Editing a minibinder against a bacterial DUF5615 protein

The target is a bacterial DUF5615 domain-containing protein: MQLLANENFPLVSVQLLRQAGYEVASITEDSPGIEDTEVLARAVDEQRIILTFDRDYGELIYRFRLPPPKGVIYLRFRPHTPEEPAAILLNLFQTQELQIEGWFTILERDRIRQRPLP

The starting binder is: MLSEKEQKEIAKEIIKSFGLKPEDYIEFSLKGYVFILFVKNGFKIIVVIDKKGNIDKFYYPDLTFSEDDIEEILKLLQ

In silico complex, binder last:
């Protein structure tokens, strides 16, 4: 499972995911300021799952029909701490009932919503 | 727009994908949606199929499947 953290994803959470054994590339580290279409193109090319707080990826994939990446996790909440996104994602990744690859996953504090990627 | 038959064919694939027996779930139609409600591995799960064939899966750690819960899902599906 290879991840791509969008620019607003906290670097502390990137580091915590890496310490847990996940391969995480970070737009903040590699290519700050690029557009969401470029982030999406990289995720497609590198077969990565996008981690994002931005709602725009759904529109790019479902409305504008750009090629989907390996997966998308849209975190739809305001984190209480920079570490919290990693904690929530680590719990999600241990949930055997959920497939991440092939799905657009919306994480909210009280529920998880998923739609198949095209 | 899908017919109810076509929505139910999608529902059959969902039921199969979760390995559900008839006694494990509740299926009903409401306002043009097909709903599948079940519990698996500690999650309360609602799957919804619209008239366009879009699938939404909702996973709740704690839910009673009340009328209020269904109404909240309907608002999210607008």
């Amino acid at each position: 499972m290879q991840l791509l953290a969008n620019e607003n994803f906290p670097l502390v959470s990137v580091q915590l995911l890496r310490q847990a054994g996940y391969e995480v590339a970070s737009i903040t580290e590699d290519s700050p300021g690029i557009e969401d279409t470029e982030v999406l193109a990289r995720a497609v090319d590198e077969q990565r799952i996008i981690l994002t707080f931005d709602r725009d990826y759904g529109e790019l994939i479902y409305r504008f029909r750009l090629p989907p990446p390996k997966g998308v996790i849209y975190l739809r909440f305001r984190p209480h701490t920079p570490e919290e996104p990693a904690a929530i994602l680590l719990n999600l990744f241990q949930t055997q009932e959920l497939q991440i690859e092939g799905w657009f996953t919306i994480l909210e504090r009280d529920r998880i919503r998923q739609r198949p990627l095209p | 727009m899908l017919s109810e038959k076509e929505q139910k064919e999608i529902a059959k694939e969902i039921i199969k994908s979760f390995g559900l027996k008839p006694e494990d779930y509740i299926e009903f139609s409401l306002k043009g949606y097909v709903f599948i409600l079940f519990v698996k591995n500690g999650f309360k799960i609602i799957v919804v199929i619209d008239k366009k064939g879009n699938i939404d899966k909702f996973y709740y750690p704690d839910l009673t499947f009340s009328e209020d819960d269904i109404e909240e899902i309907l608002k999210l599906l607008q």

All structures and binding outcomes here are computed predictions, not laboratory measurements.

For this binder, the first step, Asp24Glu/Lys57Ile/Tyr59Phe, is predicted to hinder binding. The binder's fourth strand pairs backbone to backbone with a target strand, and that pairing slides by two residues. Binder position 57 moves from target Gln114 to Ile112, and position 59 from target Ile112 to Asp110. Binder Asp56 loses its salt bridge to target Arg115, while loop position 24 has no lasting contact either way. The starting design remains the current lead.

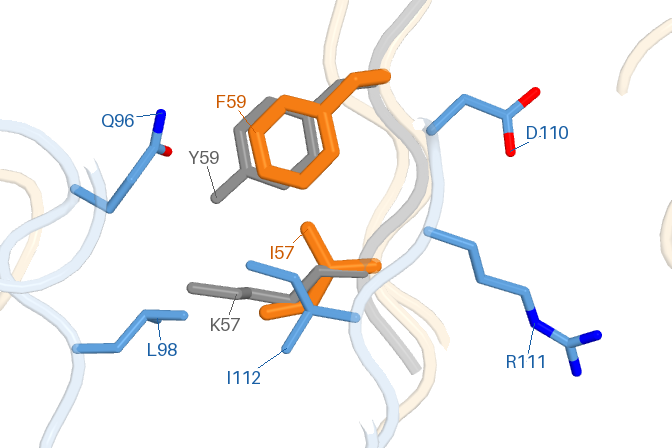
Lys57Ile and Tyr59Phe near target Leu98, Asp110 and Ile112, with old side chains gray, new ones orange and target residues blue. In every panel, a dashed line is a polar contact in that particular model; the text goes by what most predictions agree on, which may be fewer bonds.

Lys57Tyr/Tyr59Phe/Asp62Asn makes predicted binding much stronger, and all three edits carry forward. The strand slides again: binder Tyr57 lies against target Leu98 and Ile112, and binder Phe59 pairs with the backbone of target Asp110. Binder Ser17, Phe18 and Ile55 gain contacts with target Glu97, Leu98 and Trp103, respectively. Since the previous step also slides, and positions 24 and 62 make no steady contact, the likeliest difference is tyrosine's ring covering the hydrophobic patch better than isoleucine, though that edit is not isolated.

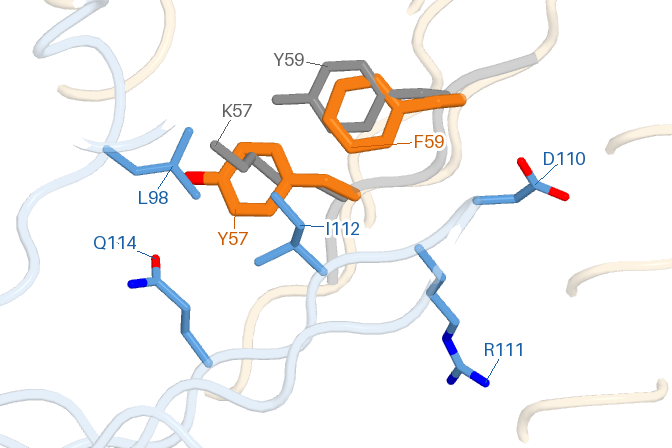
Lys57Tyr and Tyr59Phe near target Leu98, Asp110 and Ile112.

In modelled binding, Ile55Tyr/Asp56Pro/Tyr57Glu makes the binder far inferior to the current lead, with no reliable placement on the target. Proline removes the salt bridges from binder Asp56 to target Arg111 and Arg113, and generally distorts strands. Glutamate also brings a charge to the position facing target Leu98 and Ile112. Either could undo the pairing.

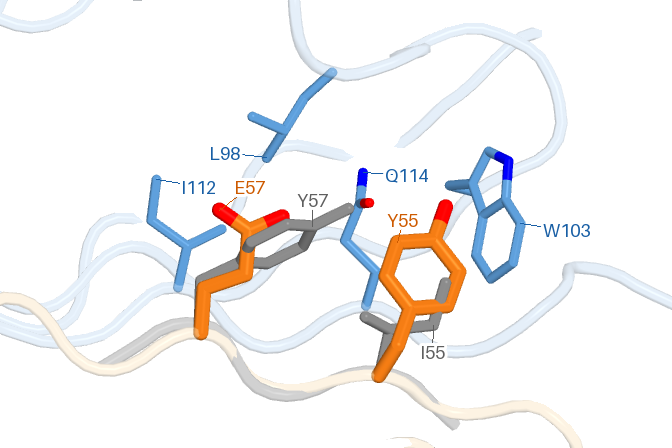
Ile55Tyr and Tyr57Glu with target Leu98, Trp103 and Ile112.

With Ile55Asn/Asp56Glu/Phe58Asp included, the binder is expected to badly underperform the current lead, and its position becomes uncertain. The negative charge at 56 survives, but the binder's Ile55, which rests on target Trp103, and Phe58, which rests on target Arg111, both turn small and polar. Losing that nonpolar surface is a plausible cause.

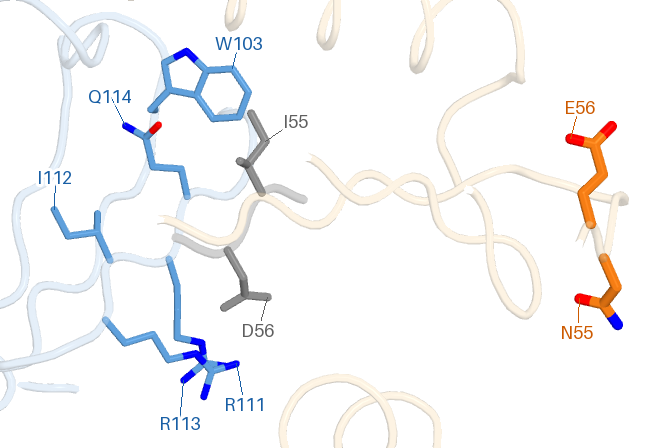
Ile55Asn and Asp56Glu with target Trp103, Arg111 and Arg113.

For this binder, Gly53Met/Asp56Ile/Leu77Gln greatly hinders predicted binding, and no trustworthy complex emerges. In the current lead, strand residue Gly53 and helix residue Leu77 only graze the target. Suspicion therefore falls on position 56, where isoleucine cannot form salt bridges with the target's arginines, although methionine's bulk may also matter.

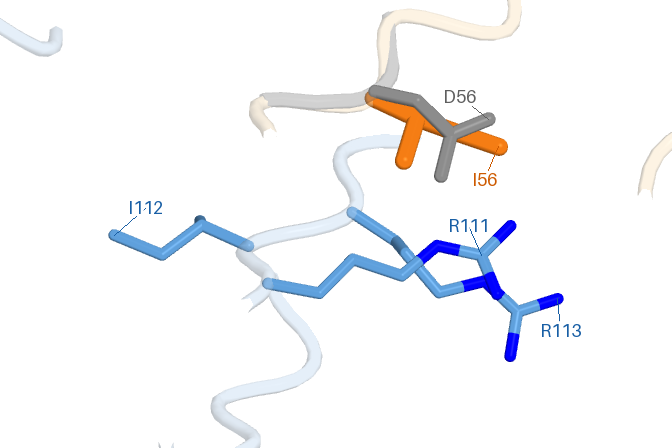
Asp56Ile with target Arg111 and Arg113.

Asn54Ala/Tyr57Phe/Phe59Met makes computed binding much weaker, leaving the pose unresolved. These edits look mild: binder Asn54 only brushes the target, position 57 loses just a hydroxyl, and position 59 stays hydrophobic. Perhaps that hydroxyl matters, or the ring lying against target Asp110 and Ile112, but the contacts do not settle it.

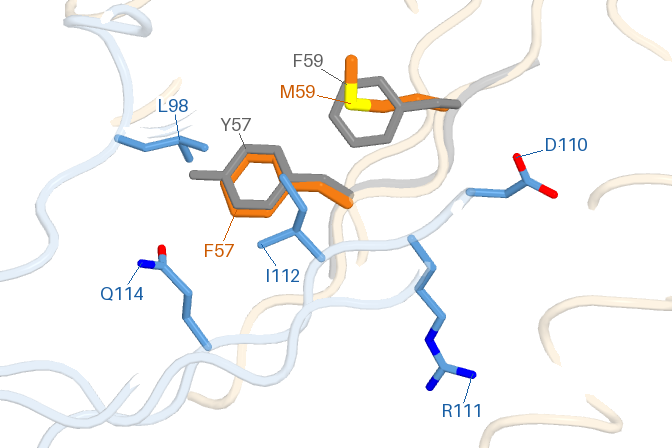
Tyr57Phe and Phe59Met with target Leu98, Asp110 and Ile112.

In terms of predicted binding, Ile55Arg/Asp56Glu/Lys75Glu leaves the binder far inferior to the current lead. Binder position 55 gives up target Trp103 and its backbone bond to Gln114, touching Pro116 instead. Binder Glu56 bridges to target Arg113 but not Arg111, and helix position 75 stays out of contact. The pose shifts toward the starting arrangement, and binder Ser17 and Phe18 lose their contacts. Arginine may be a poor substitute for a compact hydrophobic anchor.

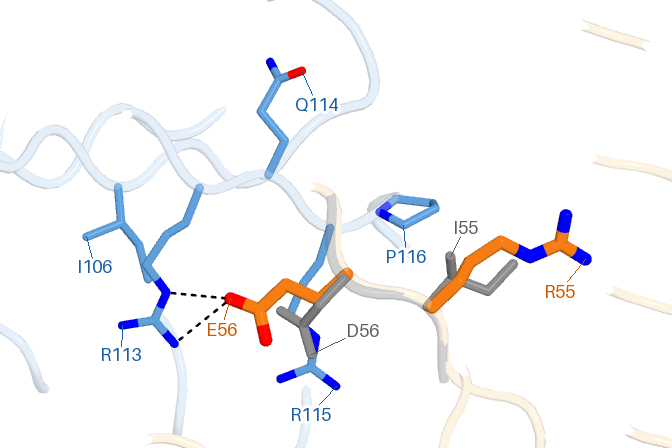
Ile55Arg and Asp56Glu with target Arg113, Arg115 and Pro116.

As long as Phe18Lys/Lys40Asn/Asp56Trp is included, the binder is expected to fall far short of the current lead. It has no dependable pose. The first helix loses the ring that covers target Glu97 and Leu98, and the strand loses the acid facing target Arg111 and Arg113. Both losses probably outweigh that of binder Lys40, which only skims target Glu97.

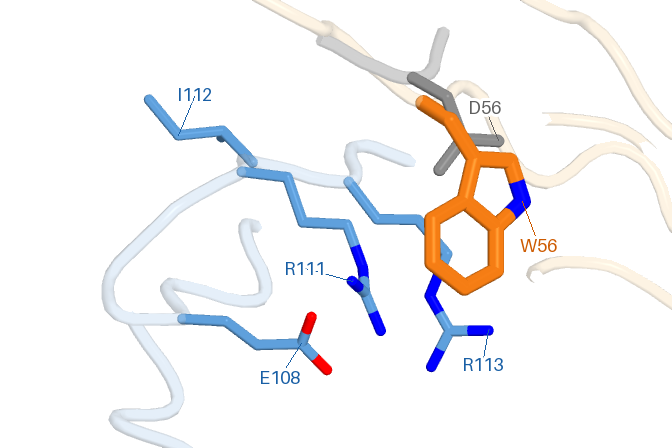
Asp56Trp with target Glu108, Arg111 and Arg113.

Phe43Leu/Tyr57Gln/Pro61Ser is predicted to hinder binding severely. Binder positions 43 and 61 have no steady target contact before or after, so attention turns to 57. Glutamine hardly reaches target Ile112 and Gln114, losing tyrosine's packing and backbone bond, while binder Ser17 and Phe18 let go of target Glu97. This suggests that Tyr57 also supports neighboring contacts, though the other edits could affect the fold.

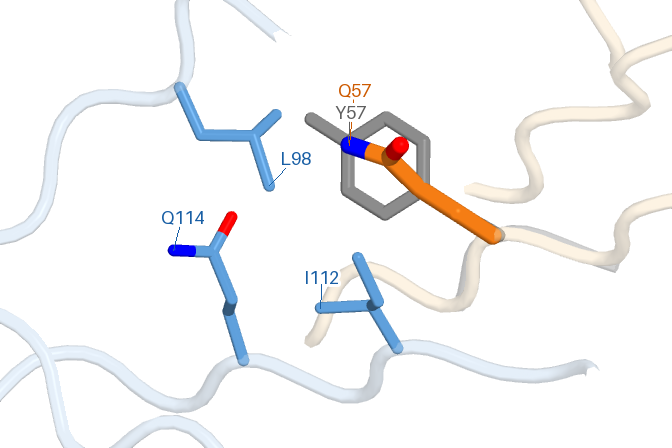
Tyr57Gln with target Leu98, Ile112 and Gln114.

Tyr57Arg/Phe58Val/Leu76Glu makes modelled binding far weaker. The strand slips back, placing binder Arg57 at target Trp103 and Gln114, and the first helix loses its contacts. Binder Val58 still touches target Arg111. On the second helix, Glu76 gains salt bridges to target Arg111 and Arg113 but sits near the like charge of target Glu108. The new ion pairs apparently cannot repay the lost hydrophobic packing.

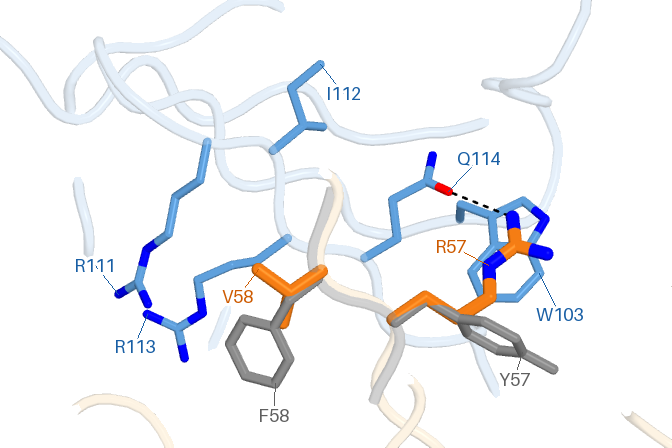
Tyr57Arg and Phe58Val with target Trp103, Arg111 and Gln114.

In computed binding, Phe18Leu/Phe43Lys/Val47Phe makes the binder much inferior to the current lead, without a credible docking position. Leucine offers target Glu97 and Leu98 less surface than phenylalanine does. Binder positions 43 and 47, on the third strand, have no regular target contact, so any harm there may come through the binder's own fold.

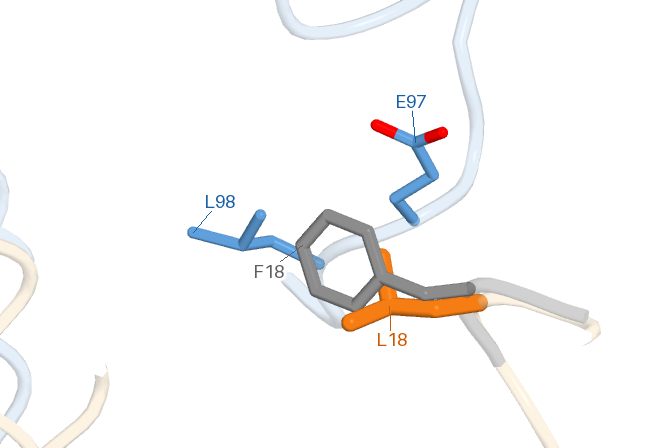
Phe18Leu with target Glu97 and Leu98.

Carrying Phe18Leu/Val47Lys/Phe59Lys, the binder is expected to underperform the current lead by a wide margin, and again cannot be placed reliably. Two interface rings disappear, one from beside target Leu98 and one from beside Ile112. Lysine at binder position 47 might also unsettle the sheet, so the blame cannot be divided.

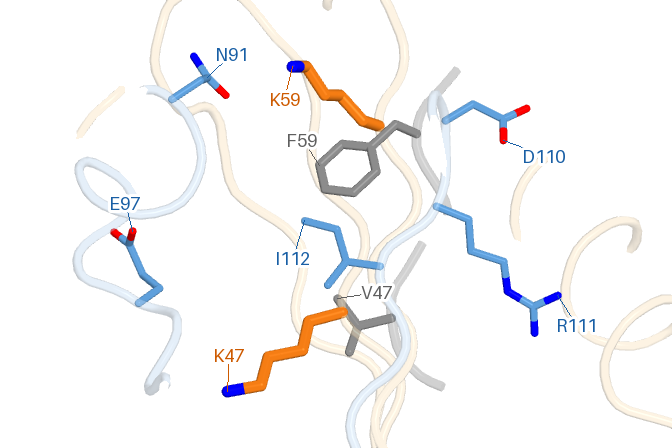
Val47Lys and Phe59Lys with target Glu97, Asp110 and Ile112.

For this binder, Ser17Pro/Tyr57Trp/Phe59Ile sharply hinders modelled binding. The pose changes, with binder Trp57 pairing with target Gln114 and binder Ile59 with target Ile112, as those positions do at the start. Proline, a poor helix residue, loses serine's contact with target Glu97. An aromatic side chain at 57 is apparently not enough to hold the current lead's alignment.

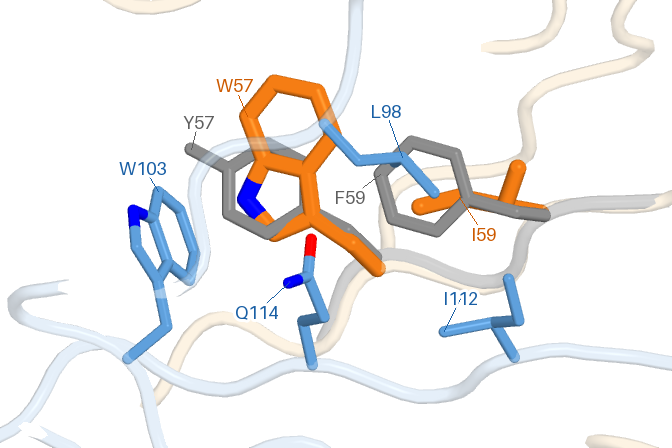
Tyr57Trp and Phe59Ile with target Trp103, Ile112 and Gln114.

Lys40Glu/Asn54Ser/Ile55His makes predicted binding much weaker, and no convincing pose remains. Histidine is more polar than the isoleucine that lies against target Trp103, and binder Glu40 could repel target Glu97. Binder Asn54 makes only glancing contact, so its replacement seems a less likely cause.

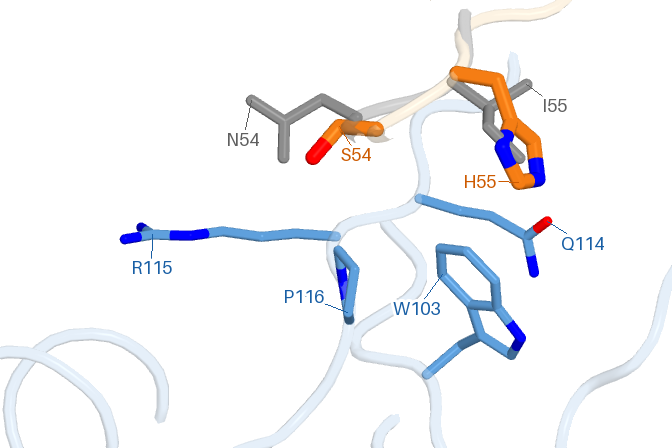
Asn54Ser and Ile55His with target Trp103, Gln114 and Arg115.

In terms of predicted binding, Pro22Glu/Asn41Asp/Phe43Gln makes the binder superior to the current lead, and these edits carry forward. None of the new side chains steadily touches the target, and binder loop position 41 even loses its hydrogen bond to target Glu97. However, binder Lys40 now forms a salt bridge with that glutamate, and binder Tyr60 settles against target Asp110. The benefit seems indirect and cannot be assigned to one edit.

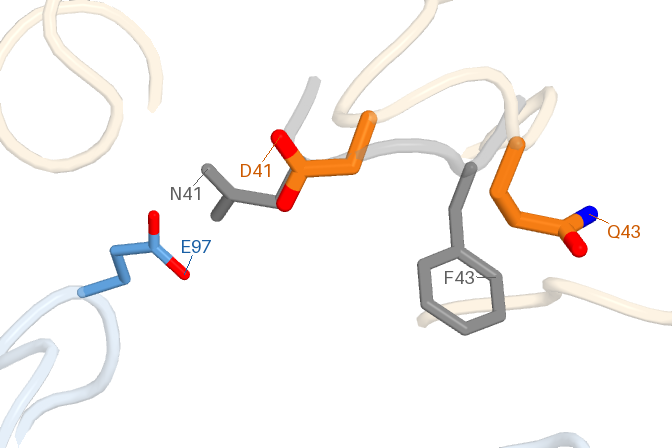
Asn41Asp and Phe43Gln with target Glu97.

With Asn54Asp/Ile55Met/Asp56Ile included, the binder is expected to trail far behind the current lead, its placement uncertain. Aspartate might suit target Arg115, which binder Asn54 touches. But the salt bridges from position 56 are removed, and flexible methionine replaces strand-favoring isoleucine against target Trp103, which likely costs more than any gain.

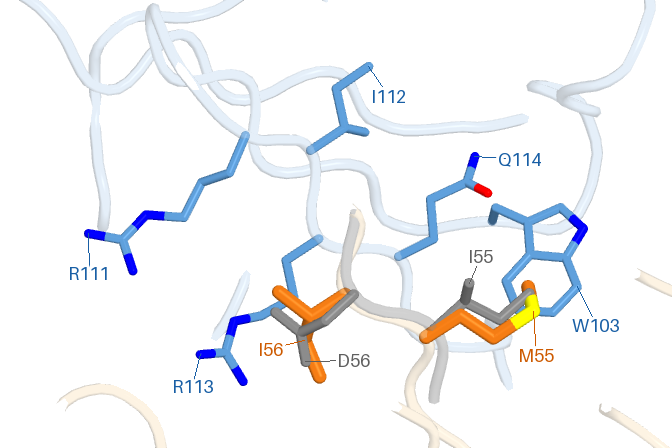
Ile55Met and Asp56Ile with target Trp103, Arg111 and Arg113.

Gly53Val/Phe59Glu/Tyr60Arg is predicted to hinder binding greatly, with no well-defined complex. In the current lead, Phe59 spreads across target residues Arg109 through Ile112, and binder Tyr60 leans on target Asp110. Charged replacements look complementary to this stretch, but probably cannot reproduce the rings' packing. Valine may also crowd the space at binder position 53.

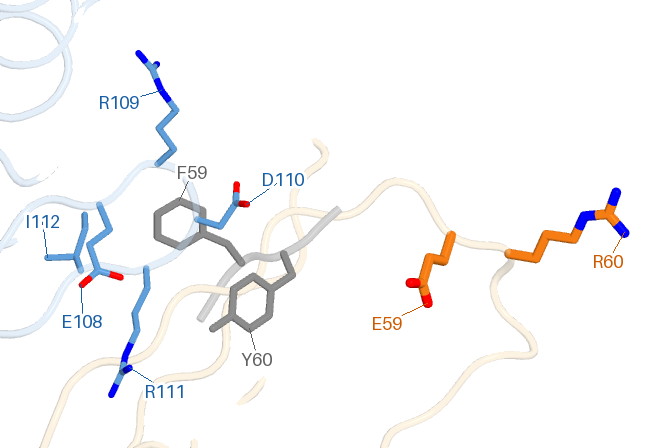
Phe59Glu and Tyr60Arg with target Arg109, Asp110 and Arg111.

The best design overall combines Lys57Tyr/Tyr59Phe/Asp62Asn with Pro22Glu/Asn41Asp/Phe43Gln. It has a confidently modelled interface and is predicted to bind far better than the start.

Its sequence is: MLSEKEQKEIAKEIIKSFGLKEEDYIEFSLKGYVFILFVKDGQKIIVVIDKKGNIDYFFYPNLTFSEDDIEEILKLLQ

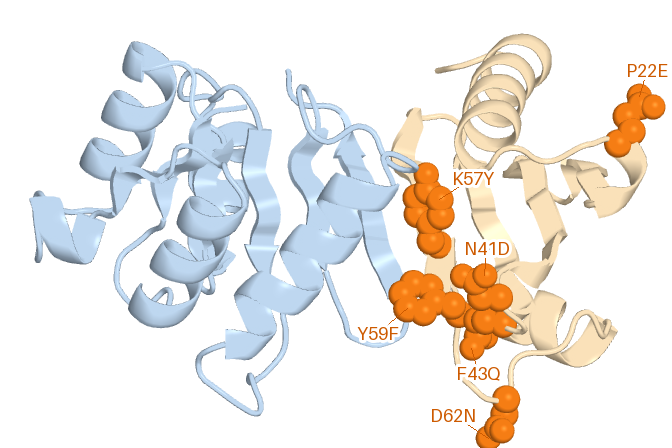
The final complex, with the target pale blue, the binder pale orange and side chains that differ from the start as orange spheres.

The predictions favor a binder whose positions 55, 57 and 59 pair with the backbone of target Gln114, Ile112 and Asp110. That alignment alone is not enough. The preferred side chains are a branched hydrophobe, Ile55, against target Trp103, a tyrosine at 57 over target Leu98 and Ile112, and aromatic rings at 58 to 60 along target Arg109 to Ile112. Binder Phe18 adds cover over target Leu98. Around this packing, binder Asp56 meets target Arg111 and Arg113, and binder Lys40 meets target Glu97.

Because every step bundles edits, these individual preferences are inferences. Taken together, the predictions argue against polar or charged replacements at the binder's hydrophobic anchors, proline in its contacting strand or helix, removing the acid at 56, and trading packing for extra salt bridges.